# Fitting a nanobody to the loops of FliW

How does a nanobody hold a surface made mostly of loops? The site on the flagellar assembly factor FliW from *Campylobacter jejuni* mixes exposed backbone, acidic side chains and scattered hydrophobic patches. A binder has to cover the greasy parts while replacing the hydrogen bonds that the polar parts make with water.

The target sequence: MTLAVKCPILGFEETKNMEFSTIDEVFVRLKSLDGKDFSFVLINPYLIRPDYEFDIPTYYQELLSLTPESNMKIFNIVAIAKSIEESTVNFLAPVVINLDNNTMVQVILDTVNYPDFFQADQIANYIKK

The starting nanobody: DVQLQASGGGSVQAGGSLRLSCVASQNLSPNTKMGWYRQVPGSQRERVALILESIIDYAGSVEGRFTISRDNAKNSIYLQMNNLKPEDSAVYYCRAHPYRDYWGQGTQVTVSS

Computed backbone of the complex, before any changes:
């Protein structure tokens, strides 16, 4: 499905539309439909980090027209390495999607408020031993 | 504004059971993170159980004794508490986090030995 980008994505500021698709039960894909030709692989963060949580700043809530009833999804960009365990997740820049109006933003979180969130955090850190 | 109403607390002897209920004042998306927390006076509020879609997480101290469940049609979550211990005595709060925190007023659970 097609999502409207409501705030410029860092490094891809000319992309206004992205195609969302499911890869499997863990990963999803966002592919650019305009601007540069690129795609992201993203993970549902709650599968590996159940306590992952942040408040969405009001600016982004307004851009997405969020209400408590909104069908909202959160995904985090994955930098793929040679294995899933060595791949990293950007927990500081979650992608928030409102499925009711097919809009999305990348939320940039403040490291002062989220000192345990990292932009390149290995998935291995969240696998049960 | 979302308001959360928690109920089902009370006094019970050790080994007993209680079932807590939390009802939201308006429809919440099924993928809203919800959960139960508890607080003993003089301590920080601690997580008891969380539910997000099919993902469930329990504090180690309650795993195997407590069960969280969700009824989206009734905008409700529940906490079935079995084999209660005196250390489970606390005020239990329900919480919803669609994109920010909403907290219930709490319900007192008292477990006597």
């Amino acid at each position: 499905m097609t999502l409207a980008v409501k705030c410029p994505i860092l490094g891809f500021e000319e992309t206004k539309n992205m195609e969302f698709s499911t890869i499997d039960e863990v990963f999803v894909r966002l592919k650019s439909l305009d601007g540069k030709d690129f795609s992201f692989v993203l993970i549902n963060p709650y599968l590996i980090r159940p306590d992952y949580e942040f408040d969405i700043p009001t600016y982004y809530q307004e851009l997405l027209s969020l209400t408590p009833e909104s069908n909202m999804k959160i995904f985090n960009i994955v930098a793929i390495a040679k294995s899933i365990e060595e791949s990293t997740v950007n927990f500081l820049a979650p992608v928030v999607i409102n499925l009711d109006n097919n809009t999305m933003v990348q939320v940039i979180l403040d490291t002062v408020n989220y000192p345990d969130f990292f932009q390149a955090d290995q998935i291995a850190n969240y696998i049960k031993k | 504004d979302v308001q959360l109403q928690a109920s089902g607390g009370g006094s019970v002897q050790a080994g007993g059971s209680l079932r807590l209920s939390c009802v939201a004042s308006q429809n919440l998306s099924p993928n809203t993170k919800m959960g139960w927390y508890r607080q003993v006076p003089g301590s920080q509020r601690e997580r008891v159980a969380l539910i997000l879609e099919s993902i469930i997480d329990y504090a180690g101290s309650v795993e195997g004794r407590f069960t969280i469940s969700r009824d989206n049609a009734k905008n409700s979550i529940y906490l079935q508490m079995n084999n209660l211990k005196p250390e489970d005595s606390a005020v239990y709060y329900c919480r919803a986090h669609p994109y920010r925190d909403y907290w219930g007023q709490g319900t007192q659970v008292t477990v006597s030995s």

All structures and binding outcomes here come from computation, not measurement. Residues are numbered sequentially along each chain, rather than by an antibody scheme. Each variant is built on, and compared with, the best design so far, called the incumbent. Changes are always in the binder.

## CDR1 and CDR3 around FliW's Pro68 and Met72

What happens when CDR1's Asn31 changes to Gly? Predicted binding stays about level, so the starting design remains. Asn31 hydrogen-bonds to FliW's Asn71 and the backbone of Met72, whereas Gly makes no lasting contact. Those bonds may be worth little more than the bonds to water they replace.

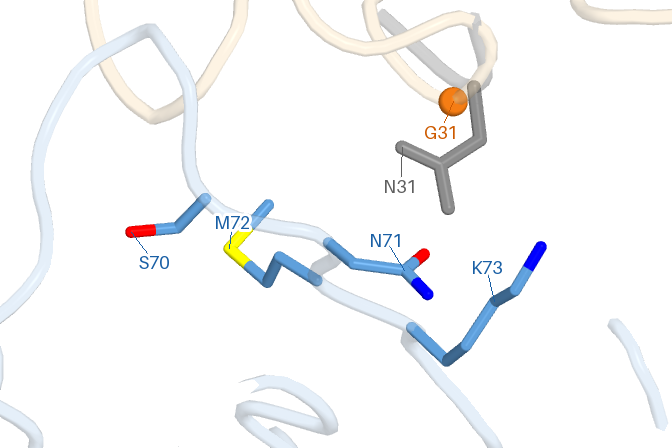
Asn31 to Gly, with the old side chain in gray, the new residue in orange and FliW's Ser70, Asn71, Met72 and Lys73 in blue. Dashes in these pictures mark polar contacts in a single prediction; the text counts only contacts that most of the models share.

What about Thr32 to Trp in CDR1, together with Pro98 to Leu in CDR3? The pair is expected to help and becomes the incumbent. Thr32 only grazes FliW's Pro68, but Trp rests against it and hydrogen-bonds to its backbone. Position 98 trades Pro68 for the target's Met72. Aromatic rings suit proline and leucine suits methionine, so either change could contribute.

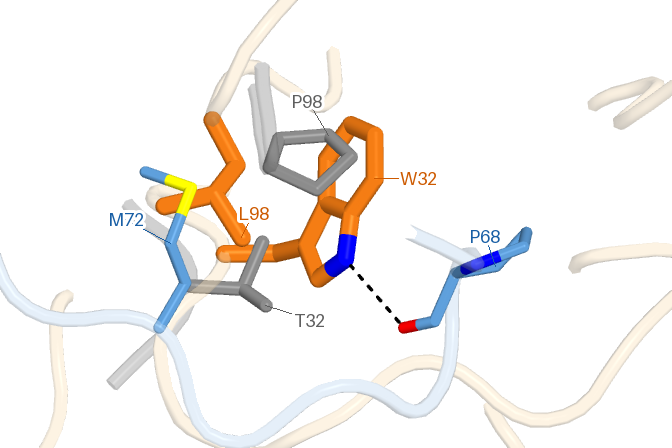
Thr32 to Trp and Pro98 to Leu, with FliW's Pro68 and Met72.

How does Tyr99 to His fare in CDR3? It is expected to hurt badly. Tyr99 pairs its backbone with FliW's Ile56 and nestles among Ile56, Gln61, Leu66, Thr67 and Met72. With His, no reliable bound arrangement emerges. The smaller, more polar ring probably fills this partly hydrophobic pocket poorly.

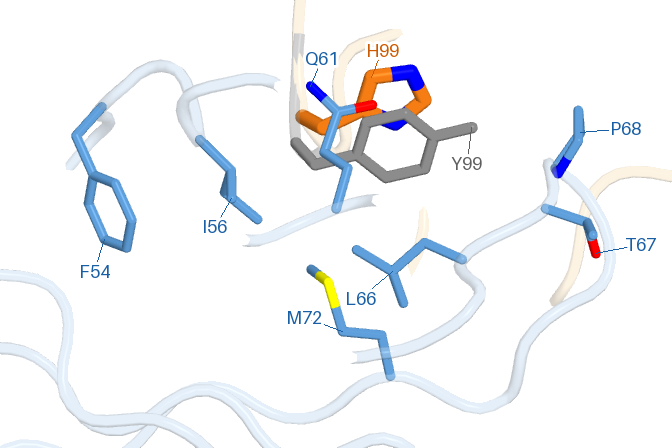
Tyr99 to His, with target residues including Ile56, Gln61, Leu66, Thr67 and Met72.

And Leu28 to Pro, in CDR1? This is expected to hurt a great deal. Leu28 leans on FliW's Pro68, and its replacement loses touch with the target. The binder's neighboring Asn27 and Ser29 also lose contacts with the Pro68–Glu69 stretch, suggesting that proline's constrained backbone reshapes the loop.

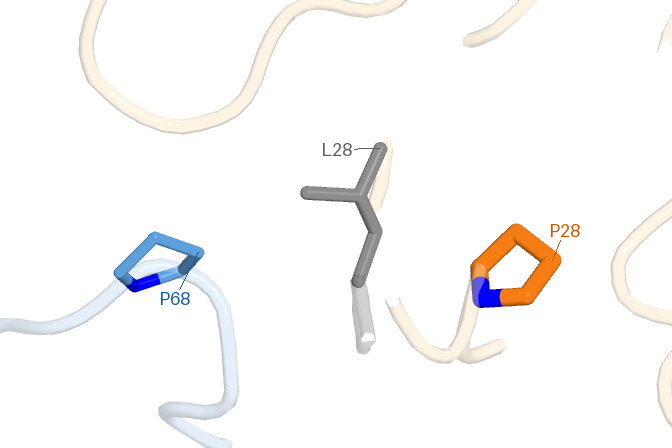
Leu28 to Pro, with FliW's Pro68.

What if Trp32 goes back to Thr while CDR3's Arg100 changes to Gly? Together they are expected to hurt severely. Thr gives up both the ring contact and the hydrogen bond with FliW's Pro68, while position 100 only brushes the target's Asp55 either way. Losing Trp is the more visible explanation, though Gly also removes a positive charge and may loosen CDR3.

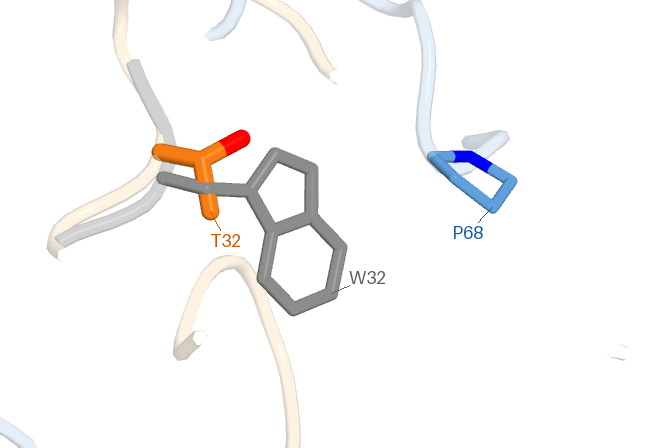
Trp32 to Thr, with FliW's Pro68.

What comes of Asn31 to Ser with Arg100 to Thr? This variant is expected to help, and both changes carry forward. In the outgoing incumbent, Asn31 bonds only to the backbone of FliW's Met72. Ser keeps that bond, sits against Met72 and bonds to Asn71, perhaps because its short side chain fits closely. Thr100 stays clear of the target, and the binder's framework Arg47 gains a salt bridge to FliW's Asp51. The two changes' shares cannot be separated.

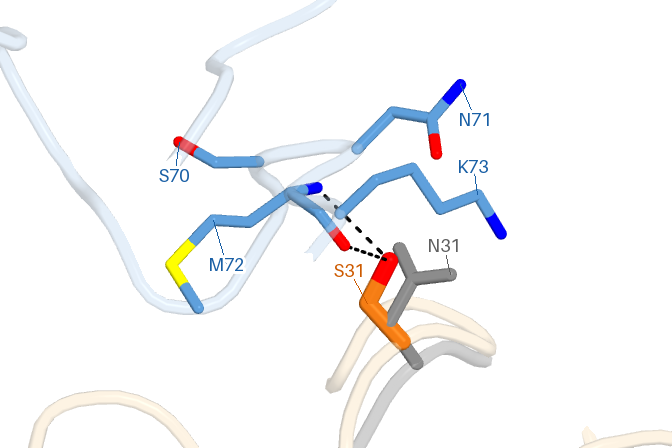
Asn31 to Ser, with FliW's Ser70, Asn71, Met72 and Lys73.

## CDR2 and its neighboring loops

What do Ser29 to Tyr in CDR1 and Glu53 to Asn in CDR2 do together? They are expected to hurt considerably. Ser29 lies against FliW's Glu69 and hydrogen-bonds to the backbone at Pro68 and Ser70, while the binder's Glu53 forms a salt bridge with the target's Lys73. Neither replacement holds a contact. Tyr may be too bulky for the turn, and neutral Asn cannot supply the charge.

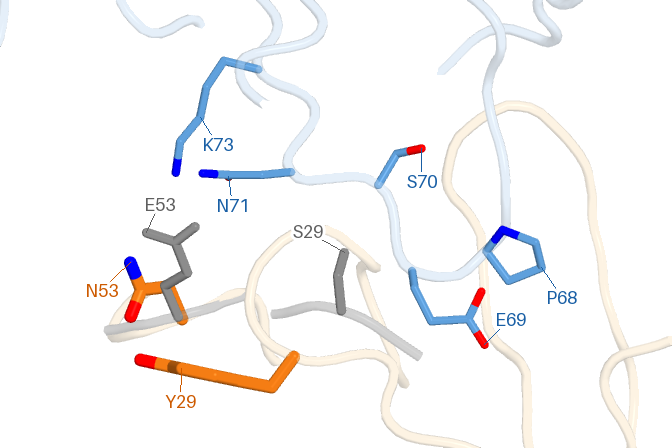
Ser29 to Tyr and Glu53 to Asn, with FliW's Pro68 through Asn71 and Lys73.

How about Ser29 to Thr on its own? Little difference is expected, and Ser stays. Thr lacks the backbone bond to FliW's Pro68 but keeps the bond to Ser70 and lies along Glu69, Ser70 and Asn71. A small side chain bearing a hydroxyl seems sufficient here.

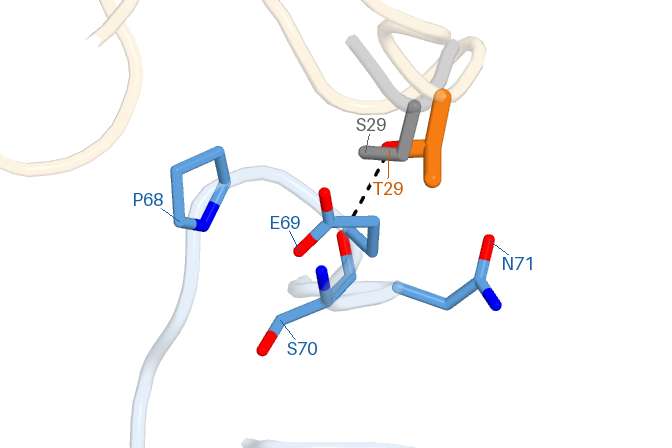
Ser29 to Thr, with FliW's Pro68, Glu69, Ser70 and Asn71.

Does it matter if Leu52 changes to Asn and Asp57 to Thr, both in CDR2? The pair is expected to be roughly neutral and is not kept. Asn sits against FliW's Tyr46 as Leu does, while Thr only skims the target's Pro50, which Asp57 rests on. This edge of the interface appears fairly forgiving.

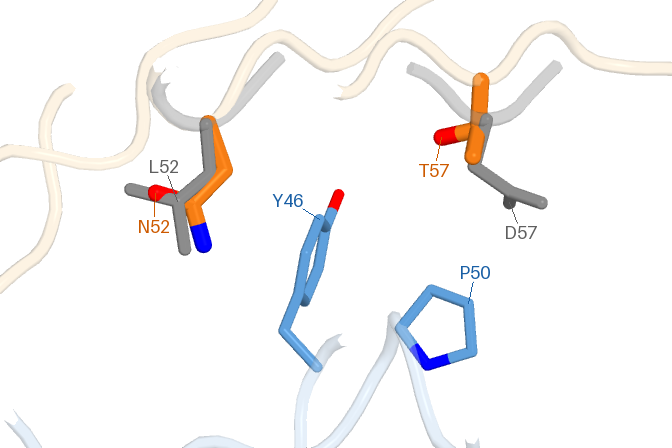
Leu52 to Asn and Asp57 to Thr, with FliW's Tyr46 and Pro50.

What follows from Ser31 to Trp in CDR1 plus Tyr99 to Phe in CDR3? The combination is expected to hurt heavily. Trp spreads over FliW's Asn71, Met72 and Lys73 but loses the bond to Met72's backbone, and the binder's Glu53 loses its salt bridge to Lys73. Phe occupies much the same pocket as Tyr, without the hydrogen bonds to the target's Gln61 and Thr67. Crowding at 31, the missing hydroxyl at 99, or both could be responsible.

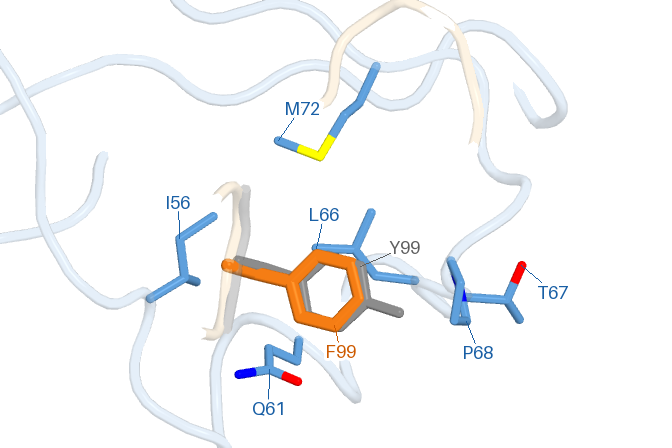
Tyr99 to Phe, with FliW's Ile56, Gln61, Leu66, Thr67, Pro68 and Met72.

And Ile55 to Leu in CDR2, paired with Leu98 to Glu in CDR3? These are expected to hurt markedly, though the contacts at both positions offer little explanation. Leu55 still meets FliW's Tyr46 and Leu47, and Glu98 still meets Met72. Placing a carboxylate against methionine on an already acidic surface is a plausible cost, but the change at 55 cannot be cleared.

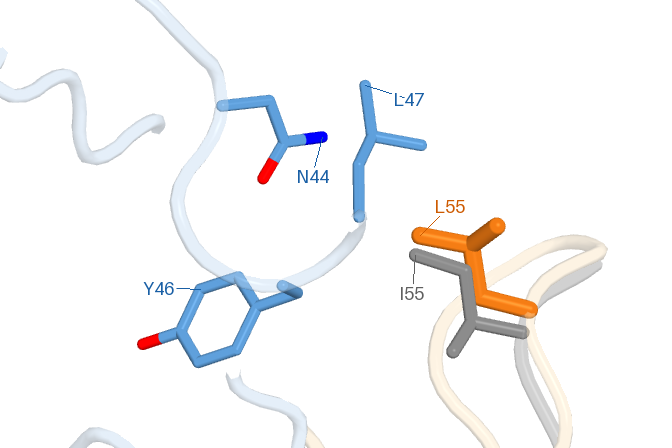
Ile55 to Leu, with FliW's Asn44, Tyr46 and Leu47.

## The base of CDR3

What does Asp101 to Gly do? It is expected to help greatly, and this variant becomes the incumbent. Asp101 has no lasting target contact and Gly only grazes FliW's Asp55, so direct contacts explain little. However, Asp101 lies near the target's acidic Glu53 or Asp55 in several earlier structures, and removing its charge may ease repulsion. The binder's His97 also regains a hydrogen bond to Asp55, and added flexibility could help the loop settle.

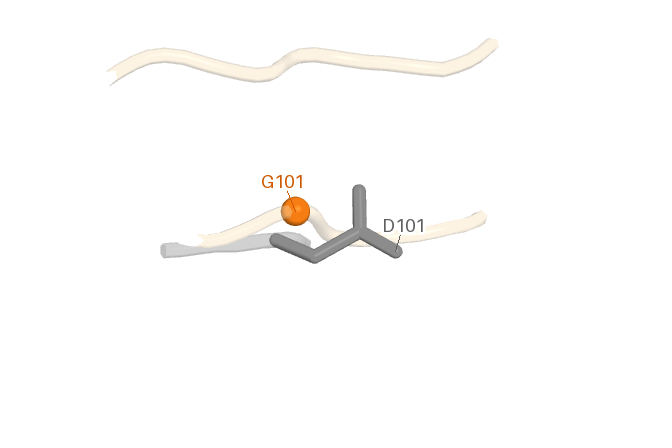
Asp101 to Gly, with no target residue near enough to be drawn.

## CDR1 along FliW's Pro68 to Lys73

What results from Ser29 to Trp with Ser31 to Leu? They are expected to hurt. Trp29 loses its hold on FliW's Pro68–Ser70 turn, and Leu31 touches Asn71 without serine's hydrogen bonds to Asn71 and Met72. Hydrophobic bulk seems a poor substitute for polar groups along this exposed backbone.

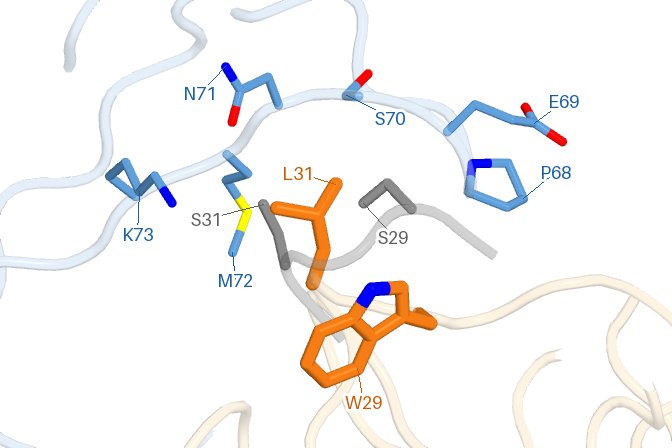
Ser29 to Trp and Ser31 to Leu, with FliW's Pro68 through Lys73.

How does the binder take Ser29 to Asp, combined with Leu52 to Phe in CDR2? This variant is expected to hurt substantially. Asp loses serine's hydrogen bonds and only skirts FliW's Glu69 and Ser70, possibly repelled by the glutamate. Phe keeps the contact with the target's Tyr46, but the binder's Lys33 loses its own, so crowding there may contribute.

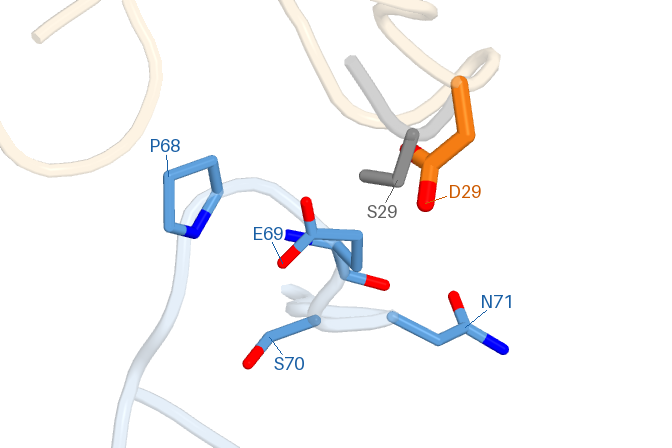
Ser29 to Asp, with FliW's Pro68, Glu69, Ser70 and Asn71.

What about Ser29 to Asn alongside Ser31 to Trp? This pairing is expected to hurt. Asn bonds to the backbone of FliW's Glu69 and Ser70 but drops the link to Pro68. Trp reaches the target's Asn71 and Lys73 while leaving Met72. Both side chains may be too large to let CDR1 lie close.

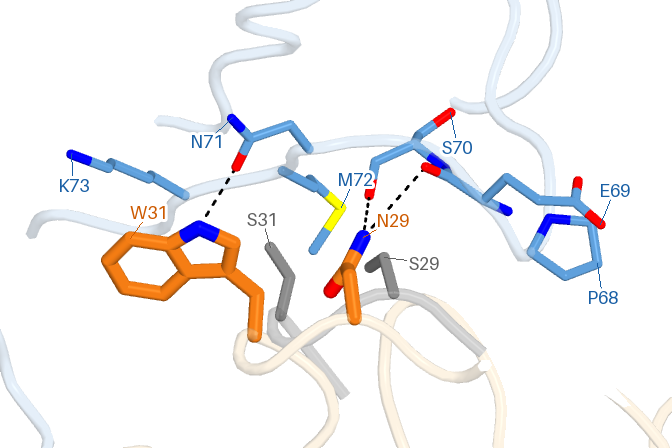
Ser29 to Asn and Ser31 to Trp, with FliW's Pro68 through Lys73.

Does Asn27 to Asp, in CDR1, make a difference? It is expected to leave binding about the same, so the incumbent stands. Asn27 lightly touches FliW's Pro68 and Glu69, and Asp rests against Glu69. The like charges carry no evident penalty, perhaps because water screens them at the rim.

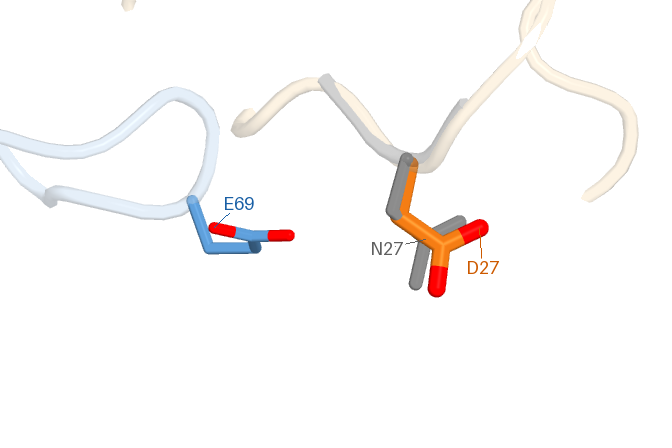
Asn27 to Asp, with FliW's Glu69.

## What FliW wants from a binder

The best design carries Asn31 to Ser, Thr32 to Trp, Pro98 to Leu, Arg100 to Thr and Asp101 to Gly. It is predicted to bind far better than the start, with a confidently modelled interface.

Its sequence: DVQLQASGGGSVQAGGSLRLSCVASQNLSPSWKMGWYRQVPGSQRERVALILESIIDYAGSVEGRFTISRDNAKNSIYLQMNNLKPEDSAVYYCRAHLYTGYWGQGTQVTVSS

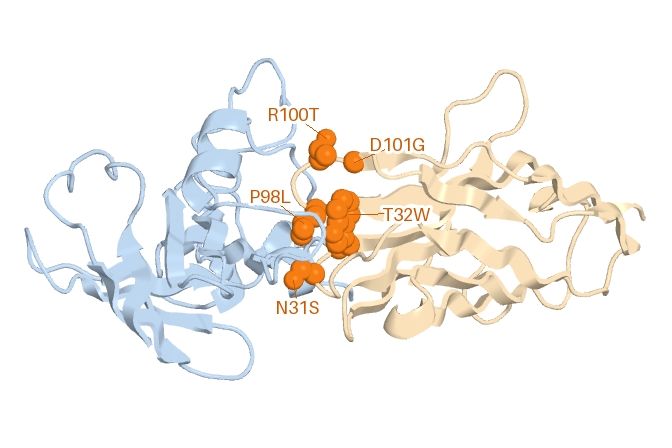
The final complex, with FliW in pale blue, the nanobody in pale orange and side chains that differ from the start as orange spheres.

The predictions favor a hydrophobic center, with the binder's Tyr99 in the target's Ile56–Leu66 pocket, Trp32 against Pro68 and Leu98 against Met72, although the last two are never tested singly. Along FliW's Pro68–Met72 backbone they favor small residues: Ser or Thr at binder position 29, and Ser at 31.

The modelled interface also pairs charges. The binder's Lys33 and Arg95, neither of them varied, meet FliW's Glu53, while the binder's own Glu53 meets Lys73. His97 bonds to the target's Asp55, and CDR2 covers Tyr46 and Leu47. Binder positions 27, 52 and 57 appear to allow some polar substitutions.

The clearest single gain comes from Gly in place of Asp at binder position 101, and the clearest things to avoid are His at 99 and Pro at 28. On evidence from paired changes, the predictions also disfavor bulk at 29 or 31, acids at 29 or 98, and losing the acid at 53.